The target is a four-helix bundle protein from Candidatus Woesebacteria bacterium RBG_13_36_22, possibly one domain of a larger chain. The site is a helical surface that mixes charged and hydrophobic side chains, and the binder is a nanobody of 118 residues.

Target sequence: MIDCFDEVFDEVNKQLELITVTSEGLAESKERAANFLVVEAVLIEYLRQIDGELAKRSSLKDATFANKINRVAGKNITERKINIATDEEYASIRESFEELDALREWVKGHIKIFENAHIMYRGFSREDR

Starting nanobody: QVQLQESGGGLVQAGGSLRLSCAASGYISSDYFTGWYRQAPGKEREFVAAITHSGIAAYADSVKGRFTISRDNAKNTVYLQMNSLKPEDTAVYYCAAEDIRRIFLSYWGQGTQVTVSS

Numbering runs sequentially along each chain, without an antibody scheme. The nanobody's CDR2 lies along target Ser59 to Asn67 and reaches Glu89, its CDR3 meets target Arg57 and Ser92 to Leu100, and its framework touches target Arg48 and Lys56.

All structures and binding effects here are computed, and none is an experimental finding. Each variant is built on and compared with the working design, the best one so far.

## Variant 1

What does A58V/D99H do to the starting nanobody? It is expected to enhance affinity, and it becomes the working design. In CDR2, Val58 packs against target Ser59 and Leu60 as alanine did, with more hydrophobic bulk. In CDR3, His99 keeps the backbone hydrogen bond to target Arg57 while removing a negative charge. The contacts change too little to show which substitution matters.

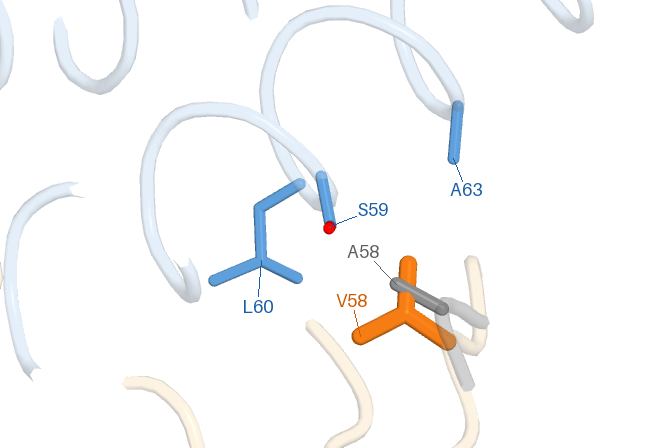
A58V beside target Ser59, Leu60 and Ala63, with the old side chain gray, the new one orange and target residues blue. Here and below, any dashes link polar atoms that lie close in one sampled model; the text follows the consensus of the predictions, so the two can differ.

## Variant 2

How does H53R/S54R fare in CDR2? Predicted affinity decreases sharply. Binder His53 only grazes target Glu89, while Ser54 hydrogen-bonds to it through both backbone and side chain. Arginines might seem to suit a glutamate, but the variant has no reliable pose. Two long side chains may crowd this turn, close to the positive target Lys68.

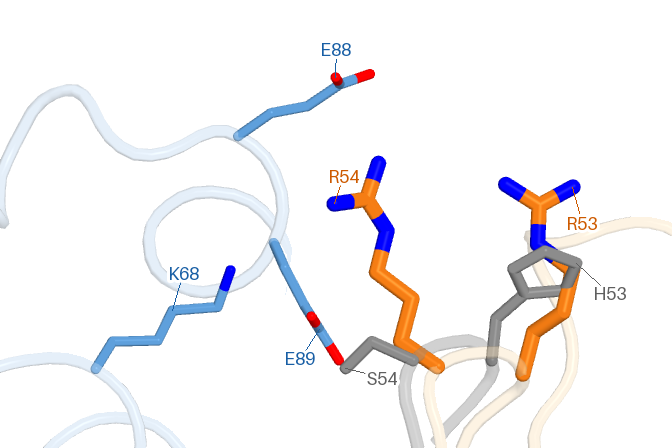
H53R/S54R with target Lys68, Glu88 and Glu89.

## Variant 3

What follows from I103T/F104S in CDR3? The variant is predicted to bind more weakly. Binder Ile103 packs against target Leu100, and Phe104 against target Gln49. Their smaller, polar replacements give up both contacts, with Thr103 merely brushing target Arg57, and binder His99 loses its backbone hydrogen bond. Lost packing is a plausible cause.

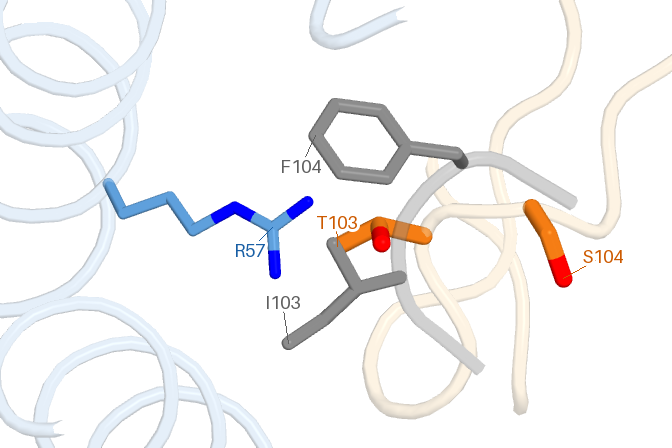
I103T/F104S near target Arg57, with the old binder laid onto the new pose.

## Variant 4

What is the effect of F33Q/R101N? It is computed to be strongly unfavorable, leaving the binder's placement uncertain. Phe33 in CDR1 rests on target Lys56, Arg57 and Leu60, while Arg101 in CDR3 packs on target Ser92 and forms a salt bridge with Glu95. An aromatic surface and a charge disappear together, so either loss could be responsible.

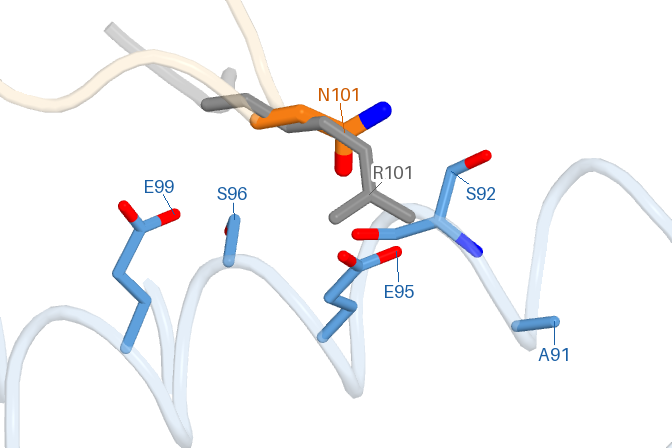
R101N with target Ser92, Glu95 and Glu99.

## Variant 5

How does CDR2 respond to T52F/S54D? The pair is predicted to be very harmful, and no dependable complex emerges. Binder Thr52 and Ser54 both hydrogen-bond to target Glu89. Phenylalanine cannot make such a side-chain bond and adds a rigid ring, while aspartate brings a like charge toward the glutamate. This variant alone cannot separate those effects.

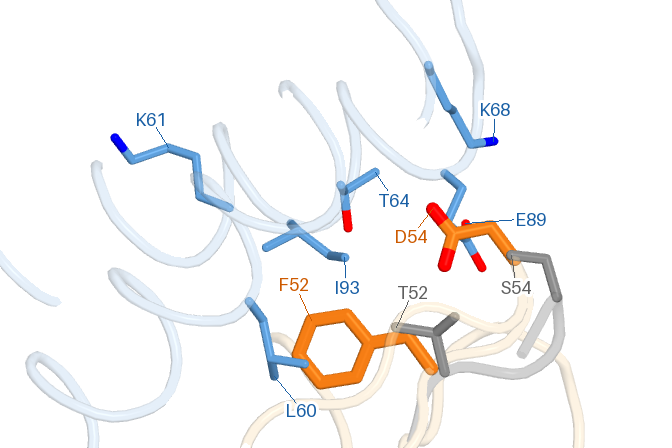
T52F/S54D near target Leu60, Lys68 and Glu89, with the variant laid onto the earlier design's pose.

## Variant 6

Where does T52V/I100Y leave binding? It is expected to reduce affinity. Binder Val52 still touches target Glu89 but lacks threonine's hydrogen-bonding hydroxyl. Binder Tyr100 keeps isoleucine's packing on target Ile93, loses that on Ser92, and trades a backbone hydrogen bond to target Arg57 for one to Ser96. Either change could account for the decline.

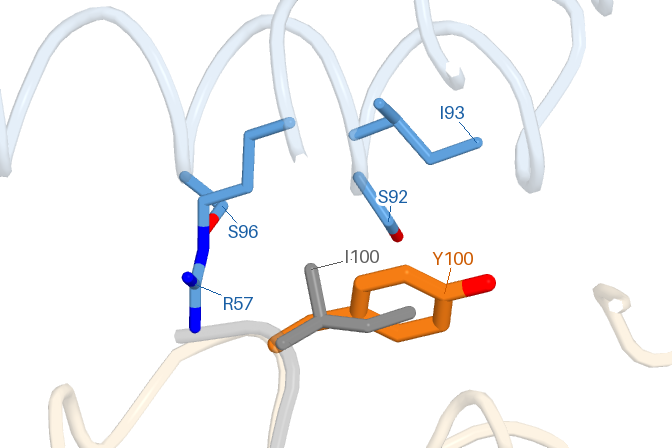
I100Y among target Arg57, Ser92, Ile93 and Ser96.

## Variant 7

What happens with I56H/R101N? The variant is predicted to bind far more weakly, with no settled pose. Ile56 in CDR2 lies against target Ala63, Thr64 and Asn67, a patch that histidine may fit less well. Binder Asn101 again cannot form the salt bridge to target Glu95. Its presence in two large declines suggests a shared cause without proving one.

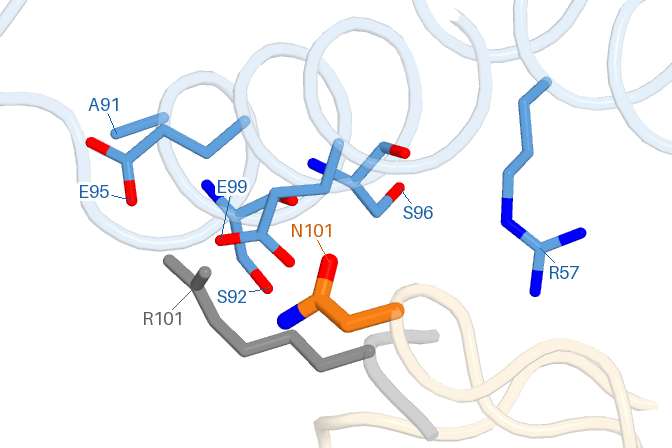
R101N near target Ser92, Glu95 and Glu99, with the variant laid onto the earlier design's pose.

## Variant 8

What does T52Q do alone? It is predicted to be harmless but no improvement, so the working design stands. Binder Gln52 gives up threonine's hydrogen bond to target Glu89, forms one to Thr64, and packs on Leu60 and Glu89. Set beside the valine and phenylalanine variants, this suggests a preference for a polar side chain with some hydrogen-bond partner.

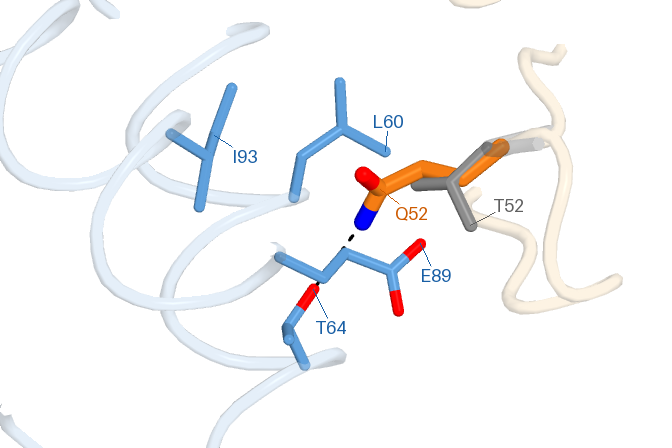
T52Q among target Leu60, Thr64, Glu89 and Ile93.

## Variant 9

How does I103P affect CDR3? Predicted affinity is essentially unchanged, and the substitution is not kept. Binder Pro103 retains isoleucine's contact with target Leu100 and also reaches target Ile2 and Glu53. Proline's ring evidently can supply the nonpolar surface here, but the extra contacts bring no clear gain.

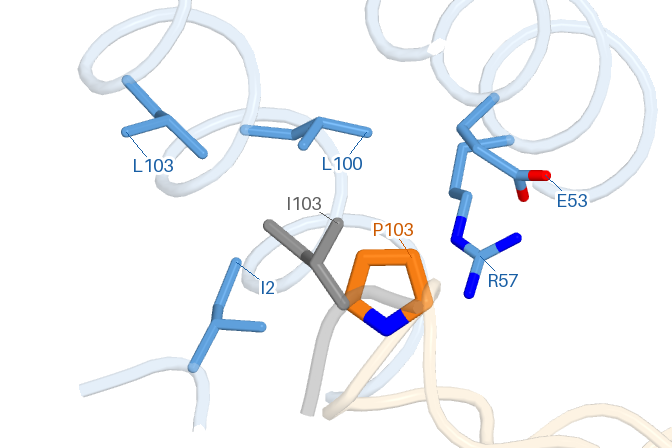
I103P with target Ile2, Glu53 and Leu100.

## Variant 10

What comes of S54D by itself? It is computed to be neutral and is not carried forward. Binder Asp54 keeps serine's backbone hydrogen bond to target Glu89 and gains a salt bridge with target Lys68, which may offset repulsion from target Asp87 and Glu89. The large decline in variant 5 therefore probably comes from Phe52, alone or in combination.

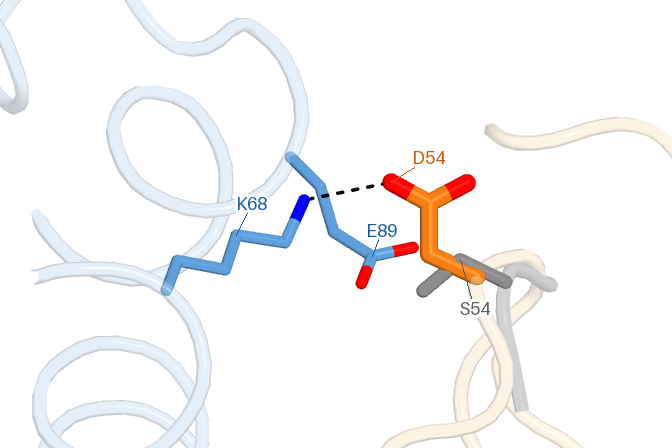
S54D beside target Lys68 and Glu89.

## Variant 11

How does F104Y/S106G fare in CDR3? Predicted affinity increases, making this the working design. Where binder Phe104 touched target Gln49, Tyr104 packs along the target's N-terminus, from Ile2 to Phe5. Binder Ser106 had no steady contact, and Gly106 only skims target Met1, but binder Glu98 now packs on Met1 and hydrogen-bonds to its backbone. Glycine may make room for the terminus, although neither substitution is tested alone.

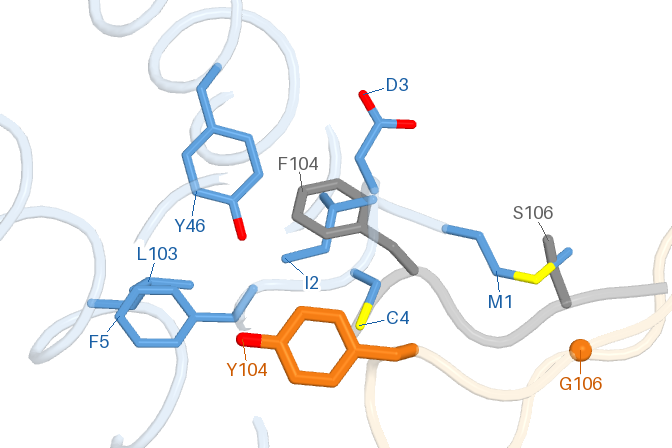
F104Y/S106G with target Met1, Ile2, Asp3, Cys4 and Phe5.

## Variant 12

What does Y104Q change? It is expected to leave affinity about the same, so tyrosine stays. Binder Gln104 still packs on target Ile2, Cys4 and Phe5, losing Asp3 but adding a hydrogen bond to the Phe5 backbone. An aromatic ring thus seems dispensable at this position.

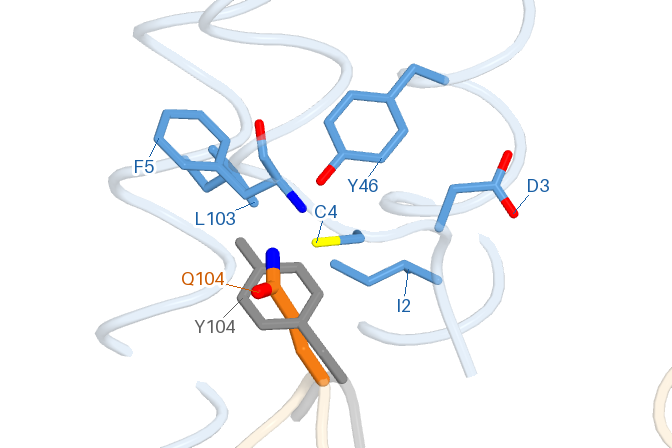
Y104Q beside target Ile2, Asp3, Cys4 and Phe5.

## Variant 13

And I56V/Y104H? The pair is predicted to be harmless, with no gain to carry forward. Binder Val56 covers target Ala63, Thr64 and Asn67 as isoleucine does, despite having one less carbon. Of tyrosine's partners, binder His104 keeps only target Cys4, so broad packing by this side chain appears unnecessary.

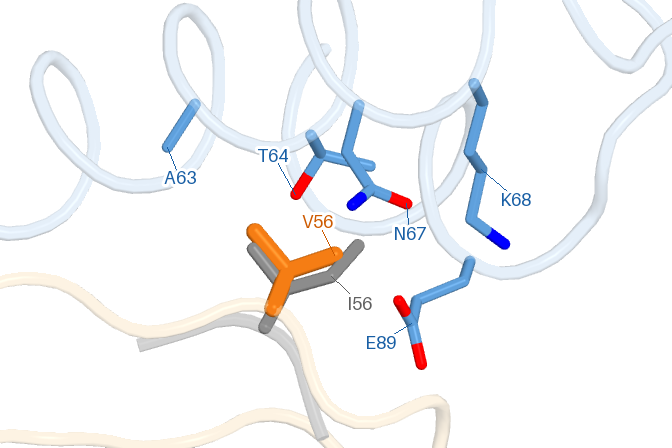
I56V against target Ala63, Thr64 and Asn67.

## Variant 14

What is the result of R101S alone? Predicted affinity decreases steeply, and the binder can no longer be placed with confidence. Serine is too short to copy arginine's packing on target Ser92 and has no charge to pair with target Glu95. This isolates binder Arg101 as a key residue, whose loss could also explain variants 4 and 7.

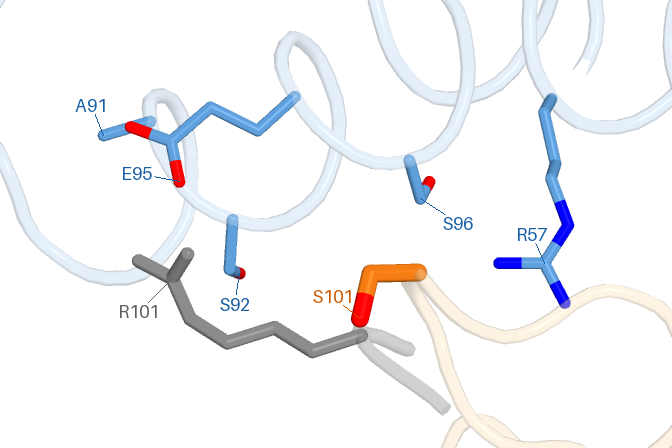
R101S near target Ser92, Glu95 and Ser96, with the variant laid onto the earlier design's pose.

## Variant 15

How does I103L/G106I turn out? It is computed to be unfavorable. Binder Leu103 keeps isoleucine's contact with target Leu100 but not with Glu99, and Ile106 finds no steady partner. Binder Glu98 lets go of target Met1, and binder Tyr104 of target Cys4. Bulk in place of glycine may displace the terminus, though leucine could contribute.

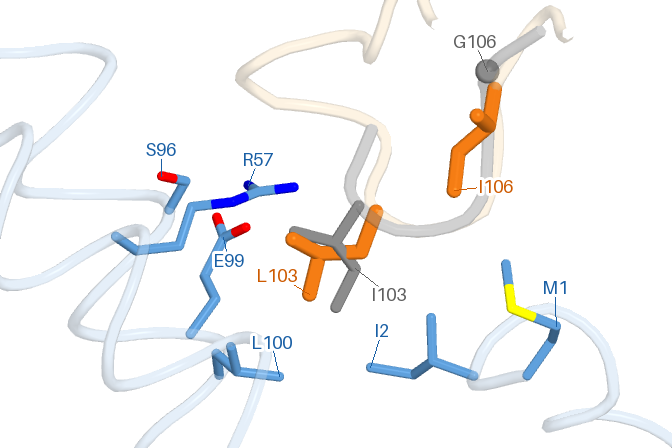
I103L/G106I with target Met1, Ile2, Glu99 and Leu100.

## Variant 16

What does I103P do alongside binder Tyr104 and Gly106? It is predicted to be helpful and joins the working design. Pro103 keeps isoleucine's packing on target Leu100, drops Glu99, and both packs on target Ile2 and makes a backbone-to-backbone hydrogen bond with it. Binder Glu98 adds a salt bridge to target Arg57. Since this substitution was neutral in variant 9, proline's rigidity may pay off only once the neighboring residues engage the target's N-terminus.

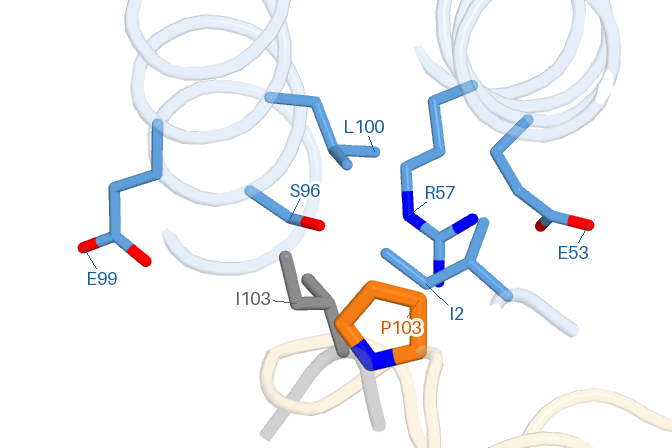
I103P with target Ile2, Arg57, Glu99 and Leu100.

## What the target wants

The best design carries A58V/D99H/I103P/F104Y/S106G and is predicted to bind much more tightly than the starting nanobody.

Final nanobody: QVQLQESGGGLVQAGGSLRLSCAASGYISSDYFTGWYRQAPGKEREFVAAITHSGIAVYADSVKGRFTISRDNAKNTVYLQMNSLKPEDTAVYYCAAEHIRRPYLGYWGQGTQVTVSS

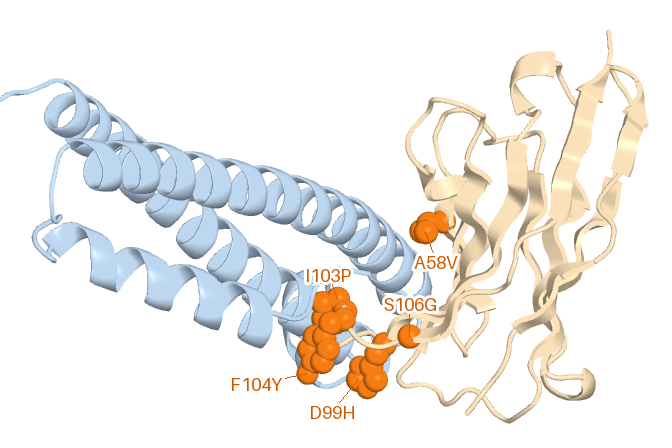
The whole final complex, with the target pale blue, the binder pale orange and side chains that differ from the start as orange spheres.

The predictions favor, above all, a long positive side chain at binder position 101, where arginine pairs with target Glu95. In CDR2 they favor hydrogen-bonding residues at 52 and 54 near target Glu89, isoleucine or valine at 56 against target Ala63 to Asn67, and Val58 on target Leu60, introduced together with His99. Binder Phe33, Tyr37, Phe47, Glu98 and Ile100 hold the region around target Lys56 and Arg57, though none is tested singly.

At the target's N-terminus, the predictions favor binder Pro103 with Gly106 and a sizable polar-tipped residue at 104, where tyrosine, glutamine and histidine scarcely differ before proline is added. They weigh most clearly against a short, neutral residue at 101. On the weaker evidence of paired substitutions, they also disfavor nonpolar residues at 52, arginines at both 53 and 54, small polar residues at both 103 and 104, and bulk at 106.